# Editing a nanobody against a DUF306 domain protein

Target, a DUF306 domain-containing protein from Pseudomonadota: MFNRTAKLTGMMILALMLTGCVSSGGIDPAVGNWNVVAVSALGTDEQTIVINNDMTGLLKAQGQDFTLRNVVSDSGALTFDVTFSIQGIDISAKFMGAIDGDAIKGELVTQFGNASVTGSRES

Starting nanobody: QVQLVESGGGLVQPGGSLRLSCAASRSEFRLLIMGWYRQAPGKERESVASHINADITKYADSVKGRFTISRDNAKNTVYLQMNSLKPEDTAVYYCTTLNPIFLRESWGQGTQVTVSS

Here is the predicted structure of the unmutated complex.
Amino acid sequence: MFNRTAKLTGMMILALMLTGCVSSGGIDPAVGNWNVVAVSALGTDEQTIVINNDMTGLLKAQGQDFTLRNVVSDSGALTFDVTFSIQGIDISAKFMGAIDGDAIKGELVTQFGNASVTGSRES
Amino acid sequence: QVQLVESGGGLVQPGGSLRLSCAASRSEFRLLIMGWYRQAPGKERESVASHINADITKYADSVKGRFTISRDNAKNTVYLQMNSLKPEDTAVYYCTTLNPIFLRESWGQGTQVTVSS
């Protein structure tokens, strides 16, 4: 005995695709300056993540500013890319994490290892 | 900060060889990117060689086939074997490290290499 469920799948997929546009409302919870600690096999580092209203941003580390790319904030999830050129070597990193009120946590993923990231919104 | 101590510089005739050594102070040495830079008088500092990991090394075009970078993780030491030296290789040579996760650099004090007839 088989259930007939195929009809609902088509309609729901189309509706979800049409609602992919971002609705504006108050300030995105990811916007702000975030003081974080990153922990890896190579030690720890204190950094600042800056997310602007227009979904641009900076990673502040080692006294330098690194421009973020592909900043996406959706339902508390925050992801972005950053590429560093240093000593003639290109290093690519991806942050994957979450915002909950004034708390941030996630992981910075690189080809040389990962760092766990935790922190809070700057007062 | 990683402390770096270079040795092995000196005066050598064209066509000669030198081996530079650089000892590092950190036990996590095997995870660091190690490298050599040089600065000739009146010129900007330039990359010579990088030991990125066990599979990947990079060399400046001007030194390919003549210079070899290697490392000994048990001794926390990186080496630069310099063969077929030319007067244009005259420079202060700097050992470098890079923590590739946090982008921390350390630089040695430099060692003078002079290639002169």
């Amino acid at each position: 005995m088989f259930n007939r469920t195929a009809k609902l799948t088509g309609m729901m997929i189309l509706a979800l695709m049409l609602t992919g546009c971002v609705s504006s409302g108050g300030i995105d919870p990811a916007v702000g300056n975030w003081n974080v600690v990153a922990v890896s096999a190579l030690g720890t580092d204190e950094q600042t993540i800056v997310i602007n209203n227009d979904m641009t941003g900076l990673l502040k580390a080692q006294g330098q500013d690194f421009t973020l790319r592909n900043v996406v904030s959706d339902s508390g999830a925050l992801t972005f890319d950053v590429t560093f050129s240093i000593q003639g070597i290109d290093i690519s990193a991806k942050f994957m994490g979450a915002i909950d009120g004034d708390a941030i946590k996630g992981e910075l993923v690189t080809q040389f290892g990962n760092a766990s990231v935790t922190g809070s919104r700057e007062s | 900060q990683v402390q770096l101590v270079e040795s092995g510089g000196g005066l050598v005739q064209p066509g000669g060889s030198l081996r530079l050594s650089c000892a590092a102070s950190r036990s996590e040495f095997r995870l660091l990117i190690m490298g050599w830079y040089r600065q000739a008088p009146g010129k900007e500092r330039e990359s010579v060689a990088s030991h990125i990991n066990a599979d990947i090394t990079k060399y400046a075009d001007s030194v390919k086939g003549r210079f070899t970078i290697s490392r000994d993780n048990a001794k926390n030491t990186v080496y630069l074997q310099m063969n077929s030296l030319k007067p244009e290789d005259t420079a202060v040579y700097y050992c470098t490290t890079l923590n590739p996760i946090f982008l921390r650099e350390s630089w040695g004090q430099g060692t003078q290499v002079t290639v002169s007839s």

The site combines strand residues, including target S40, D45, F66, F84, I86 and I89, with loop residues such as L42, Q87 and F112. The nanobody, numbered sequentially along its chain, engages it mostly through CDR3, helped by CDR1, CDR2 and framework Y37. All structures and binding outcomes here come from computation, not experiment.

Edits always refer to the binder, and each variant is built on and compared with the current lead, initially the starting nanobody.

## I52S+L103I

If I52S+L103I is introduced, the predicted verdict is impaired binding. In CDR2, serine 52 keeps target F112 but loses I89. In CDR3, isoleucine 103 keeps target F84 and I86 but loses F66. Either loss of hydrophobic contact could be responsible.

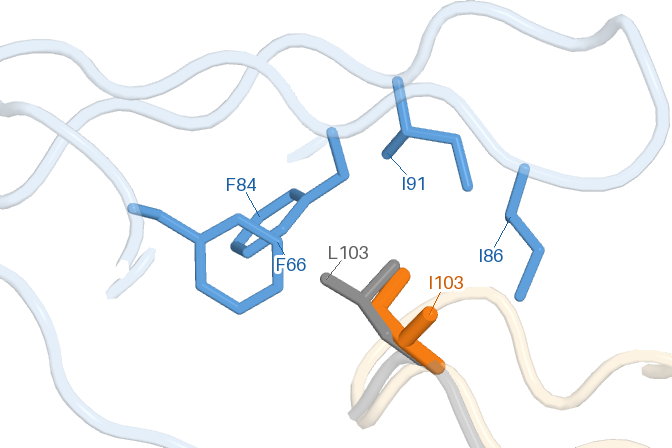
L103I beside target F66, F84 and I86, with the old side chain gray, the new one orange and target residues blue. Dashes in these pictures mark polar contacts in a single prediction; the discussion ignores those that don't recur across predictions.

## N99D

Incorporating N99D is expected to boost affinity. This CDR3 residue lies against target L42 before and after, while binder R26 gains a hydrogen bond to the L42 backbone and binder L32 joins the packing. The new charge may help arrange neighboring CDR1, an indirect effect. This variant becomes the current lead.

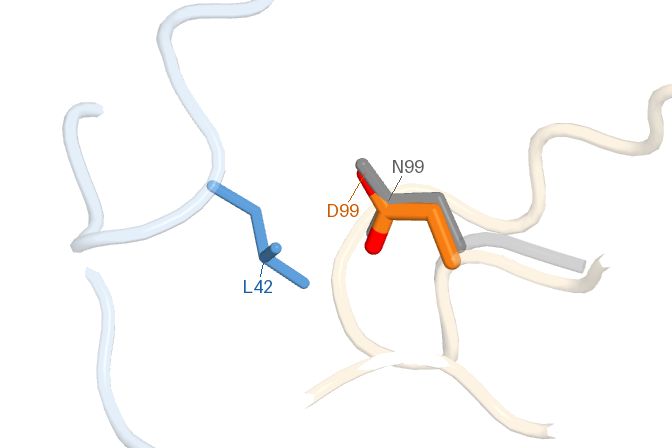
N99D beside target L42.

## P100W+F102H+R104S

The P100W+F102H+R104S change hurts modelled binding. Tryptophan extends CDR3's reach from target F112 to I91, T110, G113 and N114. However, histidine gives up most of F102's strand contacts, keeping G43 and hydrogen bonding to the T44 backbone, and serine loses R104's salt bridge with target D45. These losses plausibly outweigh the added surface.

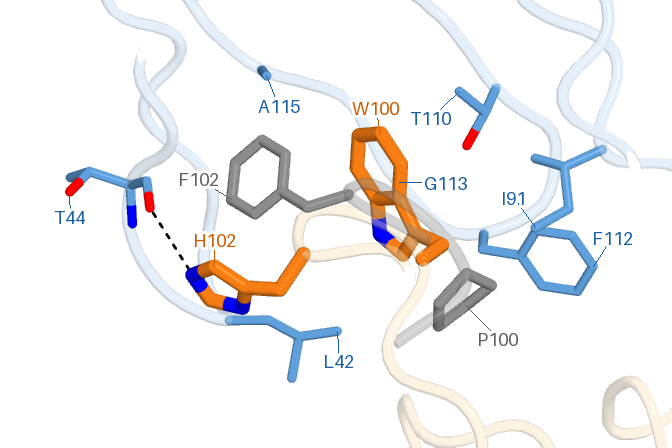
F102H and P100W with target T44, I91, T110 and F112.

## I33N+T96Y+F102S

With I33N+T96Y+F102S, the prediction is severe impairment, and no reliable bound structure emerges. Small polar residues replace CDR1's I33, which covers target I89 and F112, and F102, which lies across the strands. Tyrosine also adds bulk where T96 grazes target Q87. Lost hydrophobic packing is a likely contributor.

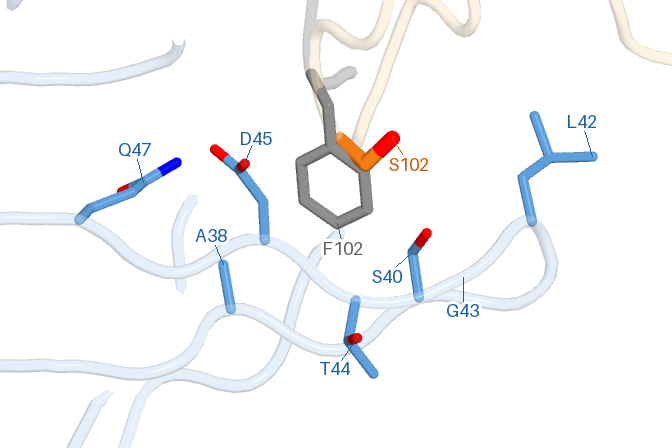
F102S with target A38, S40, T44 and D45.

## T97A+L103F

Incorporating T97A+L103F is predicted to reduce affinity. CDR3 position 97 loses its backbone hydrogen bond to target Q87, while phenylalanine meets the same F66 and F84 as leucine. The larger ring finds no new partner, but neither edit can be blamed individually.

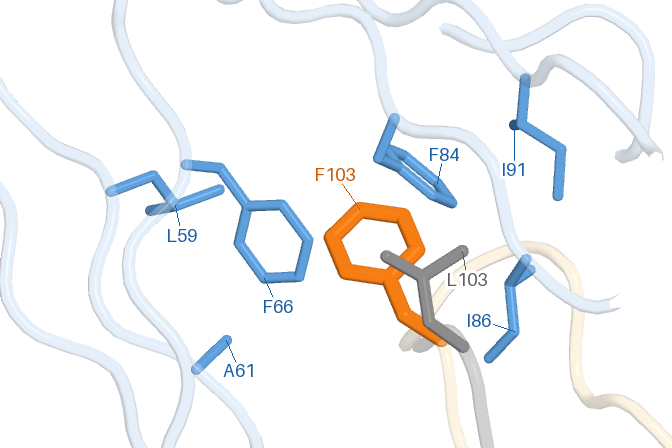
L103F with target F66, F84 and I86.

## R26P+I101R

The R26P+I101R change badly hurts predicted binding, leaving the docking uncertain. Proline cannot supply R26's hydrogen bond to target L42. Arginine brings a charge to where CDR3's I101 nestles among target S40, L42, F112 and G113, a largely nonpolar spot that probably suits it poorly.

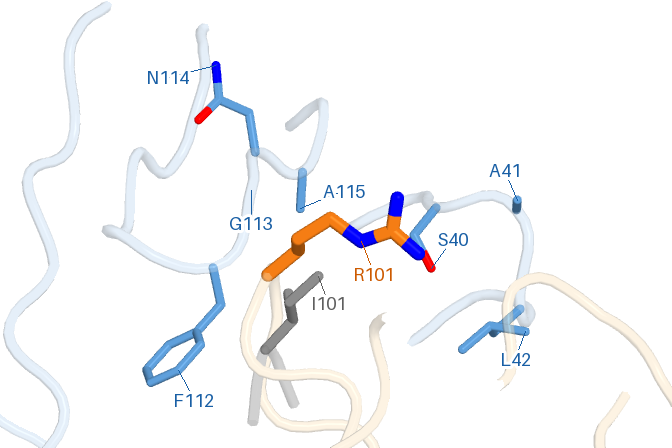
I101R with target S40, L42, F112 and G113.

## E28S+L98M+R104M

If E28S+L98M+R104M is introduced, the computed verdict is major impairment, with no dependable binding mode. In the current lead, CDR1's E28 only skims the target, L98 rests on target I86, and R104 pairs with target D45. Methionine cannot form that salt bridge, making R104M a reasonable suspect.

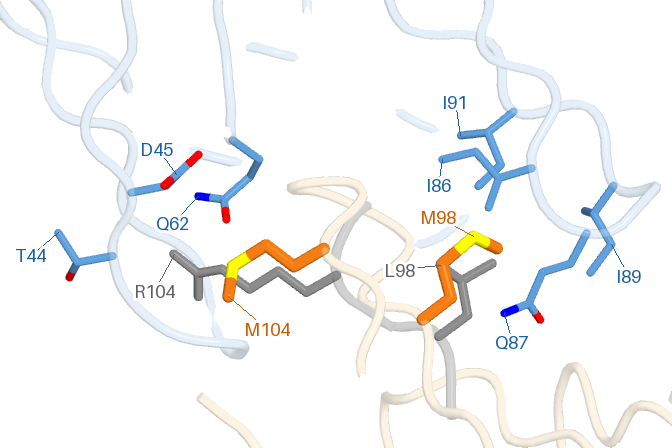
L98M and R104M with target D45, Q62 and I86.

## I101V

Incorporating I101V lowers predicted affinity. Valine keeps target G113 but loses S40, L42 and F112, and the hydrogen bond from binder K58 to the target G88 backbone disappears. Just one carbon smaller, valine seems too short to span this spot.

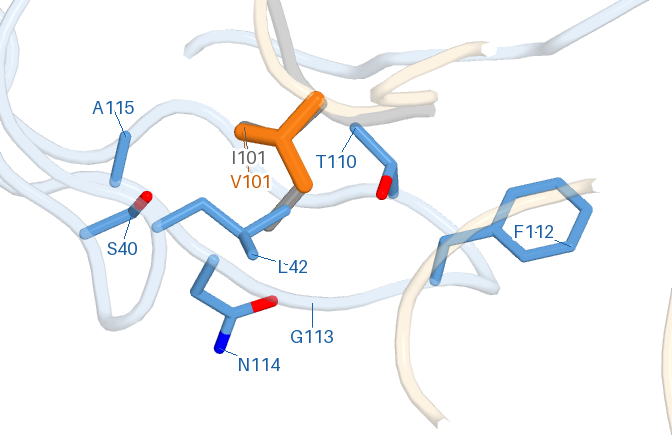
I101V with target S40, L42, F112 and G113.

## R26Q+L32H

The R26Q+L32H change is roughly neutral for modelled binding. Both CDR1 positions withdraw from target L42: glutamine loses the hydrogen bond and histidine only brushes it. Binder E28 moves against L42, perhaps compensating. R26's bond thus looks dispensable, and the current lead stays.

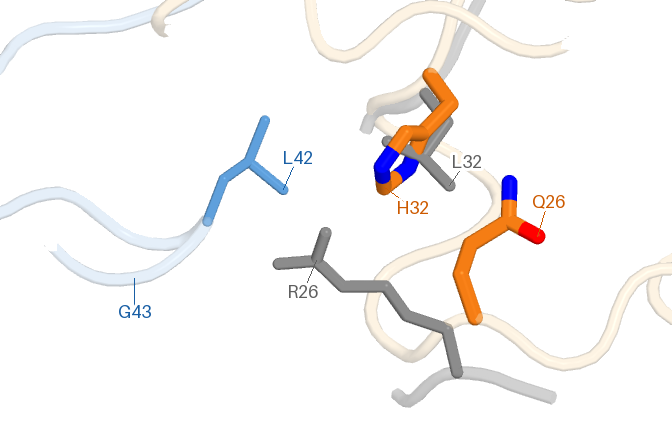
R26Q and L32H with target L42 and G43.

## D99W+L103D

For D99W+L103D, the model's verdict is much weaker binding, without a trustworthy complex. Tryptophan adds considerable bulk beside target L42, and aspartate replaces the leucine facing target F66 and F84. Burying a carboxylate against aromatic rings is usually costly, although crowding could also contribute.

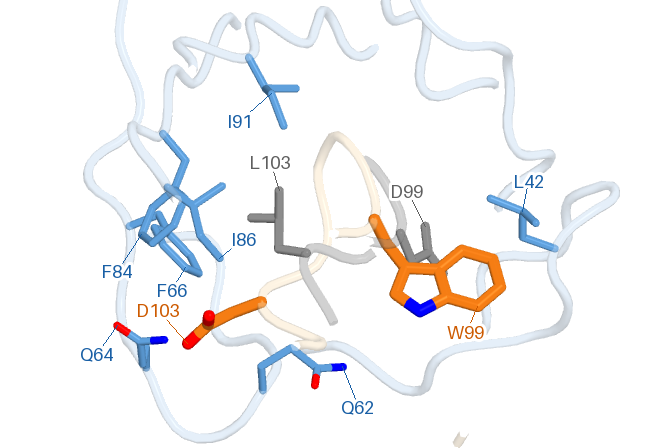
L103D and D99W, laid onto the earlier design's pose, with target L42, F66 and F84.

## L32I+D99N+I101L

Incorporating L32I+D99N+I101L is expected to cut affinity sharply. Isoleucine 32 loses target L42, and leucine 101 trades target S40 for T110. Asparagine 99 still touches L42 but reverses the earlier favorable edit, which probably accounts for part of the decline.

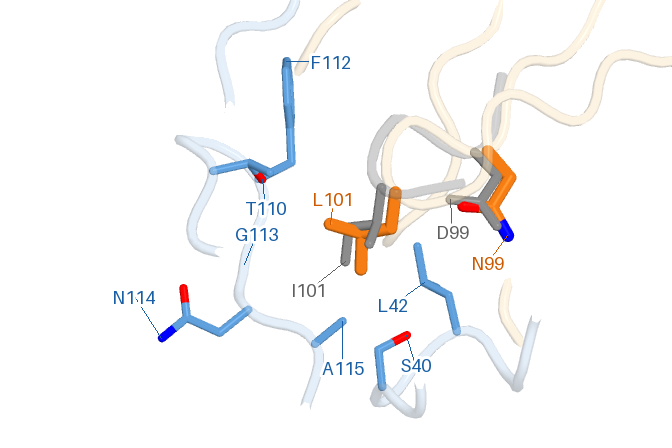
I101L and D99N with target S40, L42, T110 and F112.

## T97D+F102L

The T97D+F102L change helps predicted binding. Aspartate 97 loses the backbone hydrogen bond to target Q87, and binder R26 loses its bond to target L42. Leucine 102 retains target A38, S40 and G43 through D45 but releases V39 and A115. These contacts do not explain the gain, though they suggest position 102 needs no aromatic ring. Both edits enter the current lead.

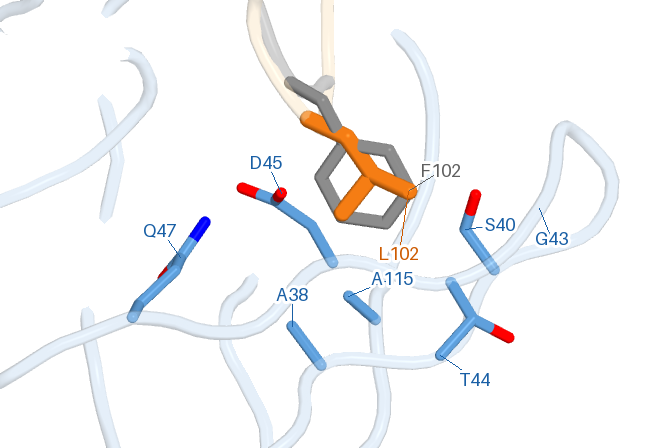
F102L with target A38, S40, T44, D45 and A115.

## L102I

If L102I is introduced, the predicted verdict is a steep loss of binding. Isoleucine lets go of target S40, while its backbone gains a hydrogen bond to target Q47, and binder D99 now bonds to S40. Branching next to the backbone, absent in both leucine and phenylalanine, may seat the loop differently. New hydrogen bonds need not mean a better fit.

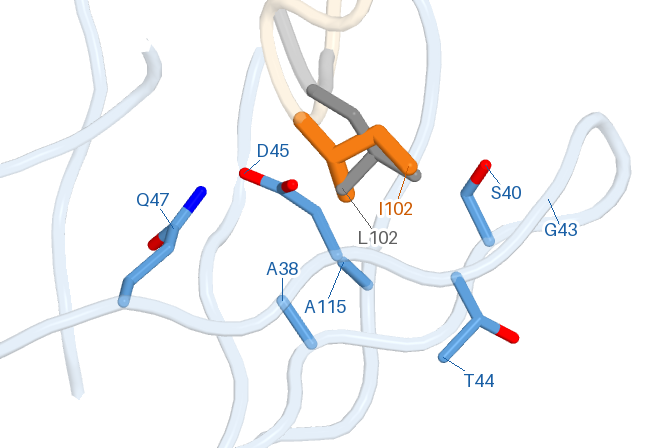
L102I with target A38, S40, D45 and Q47.

## L31D+I33L+D99V

Incorporating L31D+I33L+D99V greatly reduces computed affinity. Aspartate 31 in CDR1 all but leaves target L42, though valine 99 stays against it. Leucine 33 abandons target I89 and F112 for Q87, and binder I52 also loses I89. Fresh hydrogen bonds to Q87 apparently cannot offset the thinner hydrophobic cover.

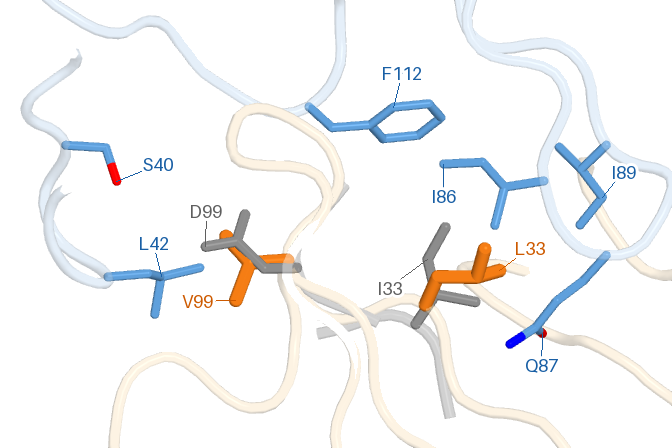
I33L and D99V with target L42, Q87, I89 and F112.

## L31I+L102K

The L31I+L102K change is very damaging to predicted binding, and the nanobody cannot be placed with confidence. Isoleucine reshapes a contact with target L42, while lysine puts a charge where leucine lies against the strands. Despite target D45 nearby, that surface may prefer a nonpolar side chain.

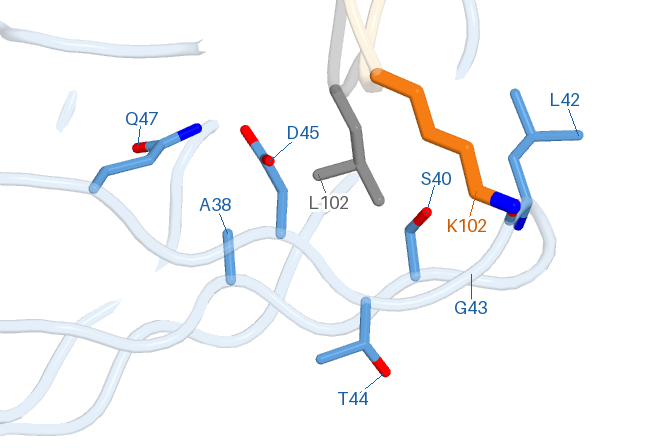
L102K with target A38, S40, T44 and D45.

## L32Y+I56R+T96L

With L32Y+I56R+T96L, the predicted verdict is a large improvement. Tyrosine keeps the contact with target L42, and CDR2 position 56, previously without a partner, now just reaches target D90 and Q111. Leucine 96 settles against target Q87, which threonine only grazed. Binder Y37 and W107 also close on Q87, and binder S50 meets target I89. Tighter packing around this loop may explain the gain, though no edit is isolated. All three join the current lead.

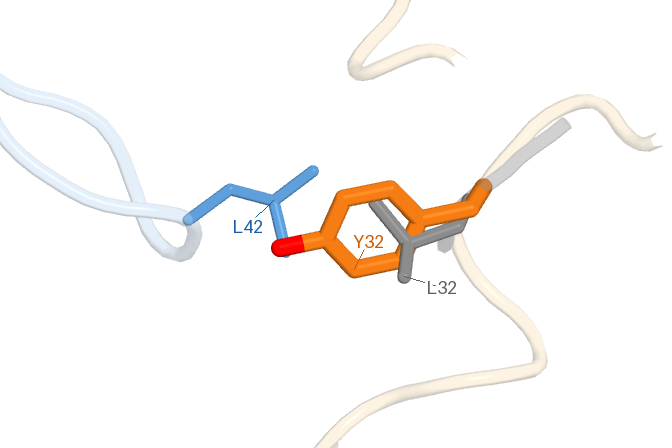
L32Y beside target L42.

## I33F+S50L

Incorporating I33F+S50L should, by the model, reduce affinity substantially. Phenylalanine keeps target F112 but exchanges I89 for I91, while leucine 50 in CDR2 still meets I89. Binder W107 leaves target Q87, and Y37 loses its bond to that residue's backbone, gaining another to Q87 instead. The added bulk may displace the target loop.

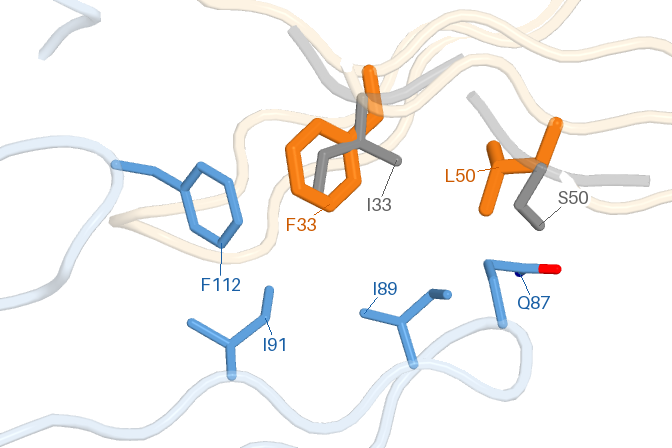
I33F and S50L with target Q87, I89, I91 and F112.

## L103G+R104K

The L103G+R104K change strongly hurts predicted binding. Glycine vacates target F66 and F84. Lysine touches target D45 and Q62 and bonds to the T44 backbone, but does not reproduce arginine's salt bridge. Binder S50 and I52 also lose target I89, suggesting that the disruption spreads beyond CDR3.

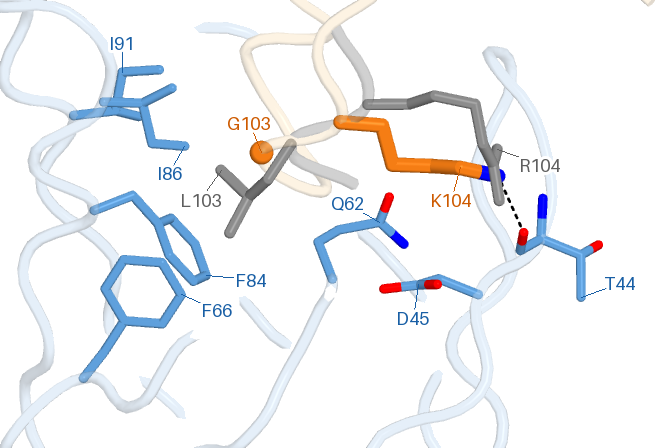
R104K and L103G with target D45, Q62, F66 and F84.

## The resulting design

The best design carries L32Y+I56R+T96L+T97D+N99D+F102L. It has a confidently modelled interface and is predicted to bind far better than the start.

Final nanobody: QVQLVESGGGLVQPGGSLRLSCAASRSEFRLYIMGWYRQAPGKERESVASHINADRTKYADSVKGRFTISRDNAKNTVYLQMNSLKPEDTAVYYCLDLDPILLRESWGQGTQVTVSS

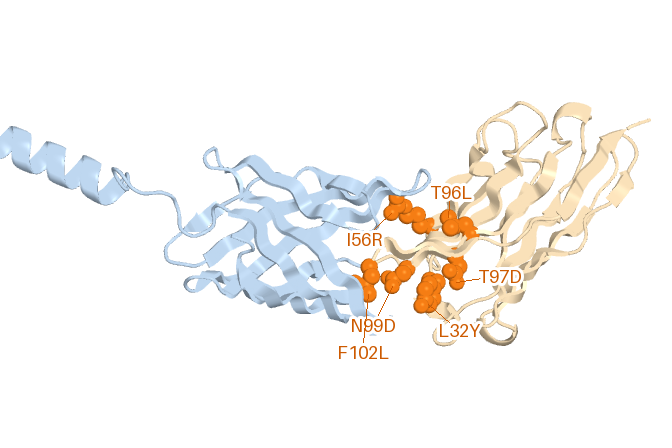
The final complex, target pale blue and binder pale orange, with side chains that differ from the start as orange spheres.

## What this target wants

The predictions favor a CDR3 with precisely shaped aliphatic side chains: I101 against target S40, F112 and G113, L102 across the strands, and L103 against F66 and F84. Beside them, they favor R104 for its salt bridge to target D45, and aspartate over asparagine at binder position 99.

Around that core, the preferred design surrounds target L42 with binder L31 and Y32, covers target I89 and F112 with I33 and I52, and encloses target Q87 with Y37, L96, E105 and W107. The hydrogen bonds from binder positions 26 and 97 appear expendable.

Single edits argue against valine at 101 and isoleucine at 102. Combined edits argue, less directly, against charges at 101 through 103, replacing I33, L103 or R104, and trading hydrophobic packing for extra hydrogen bonds.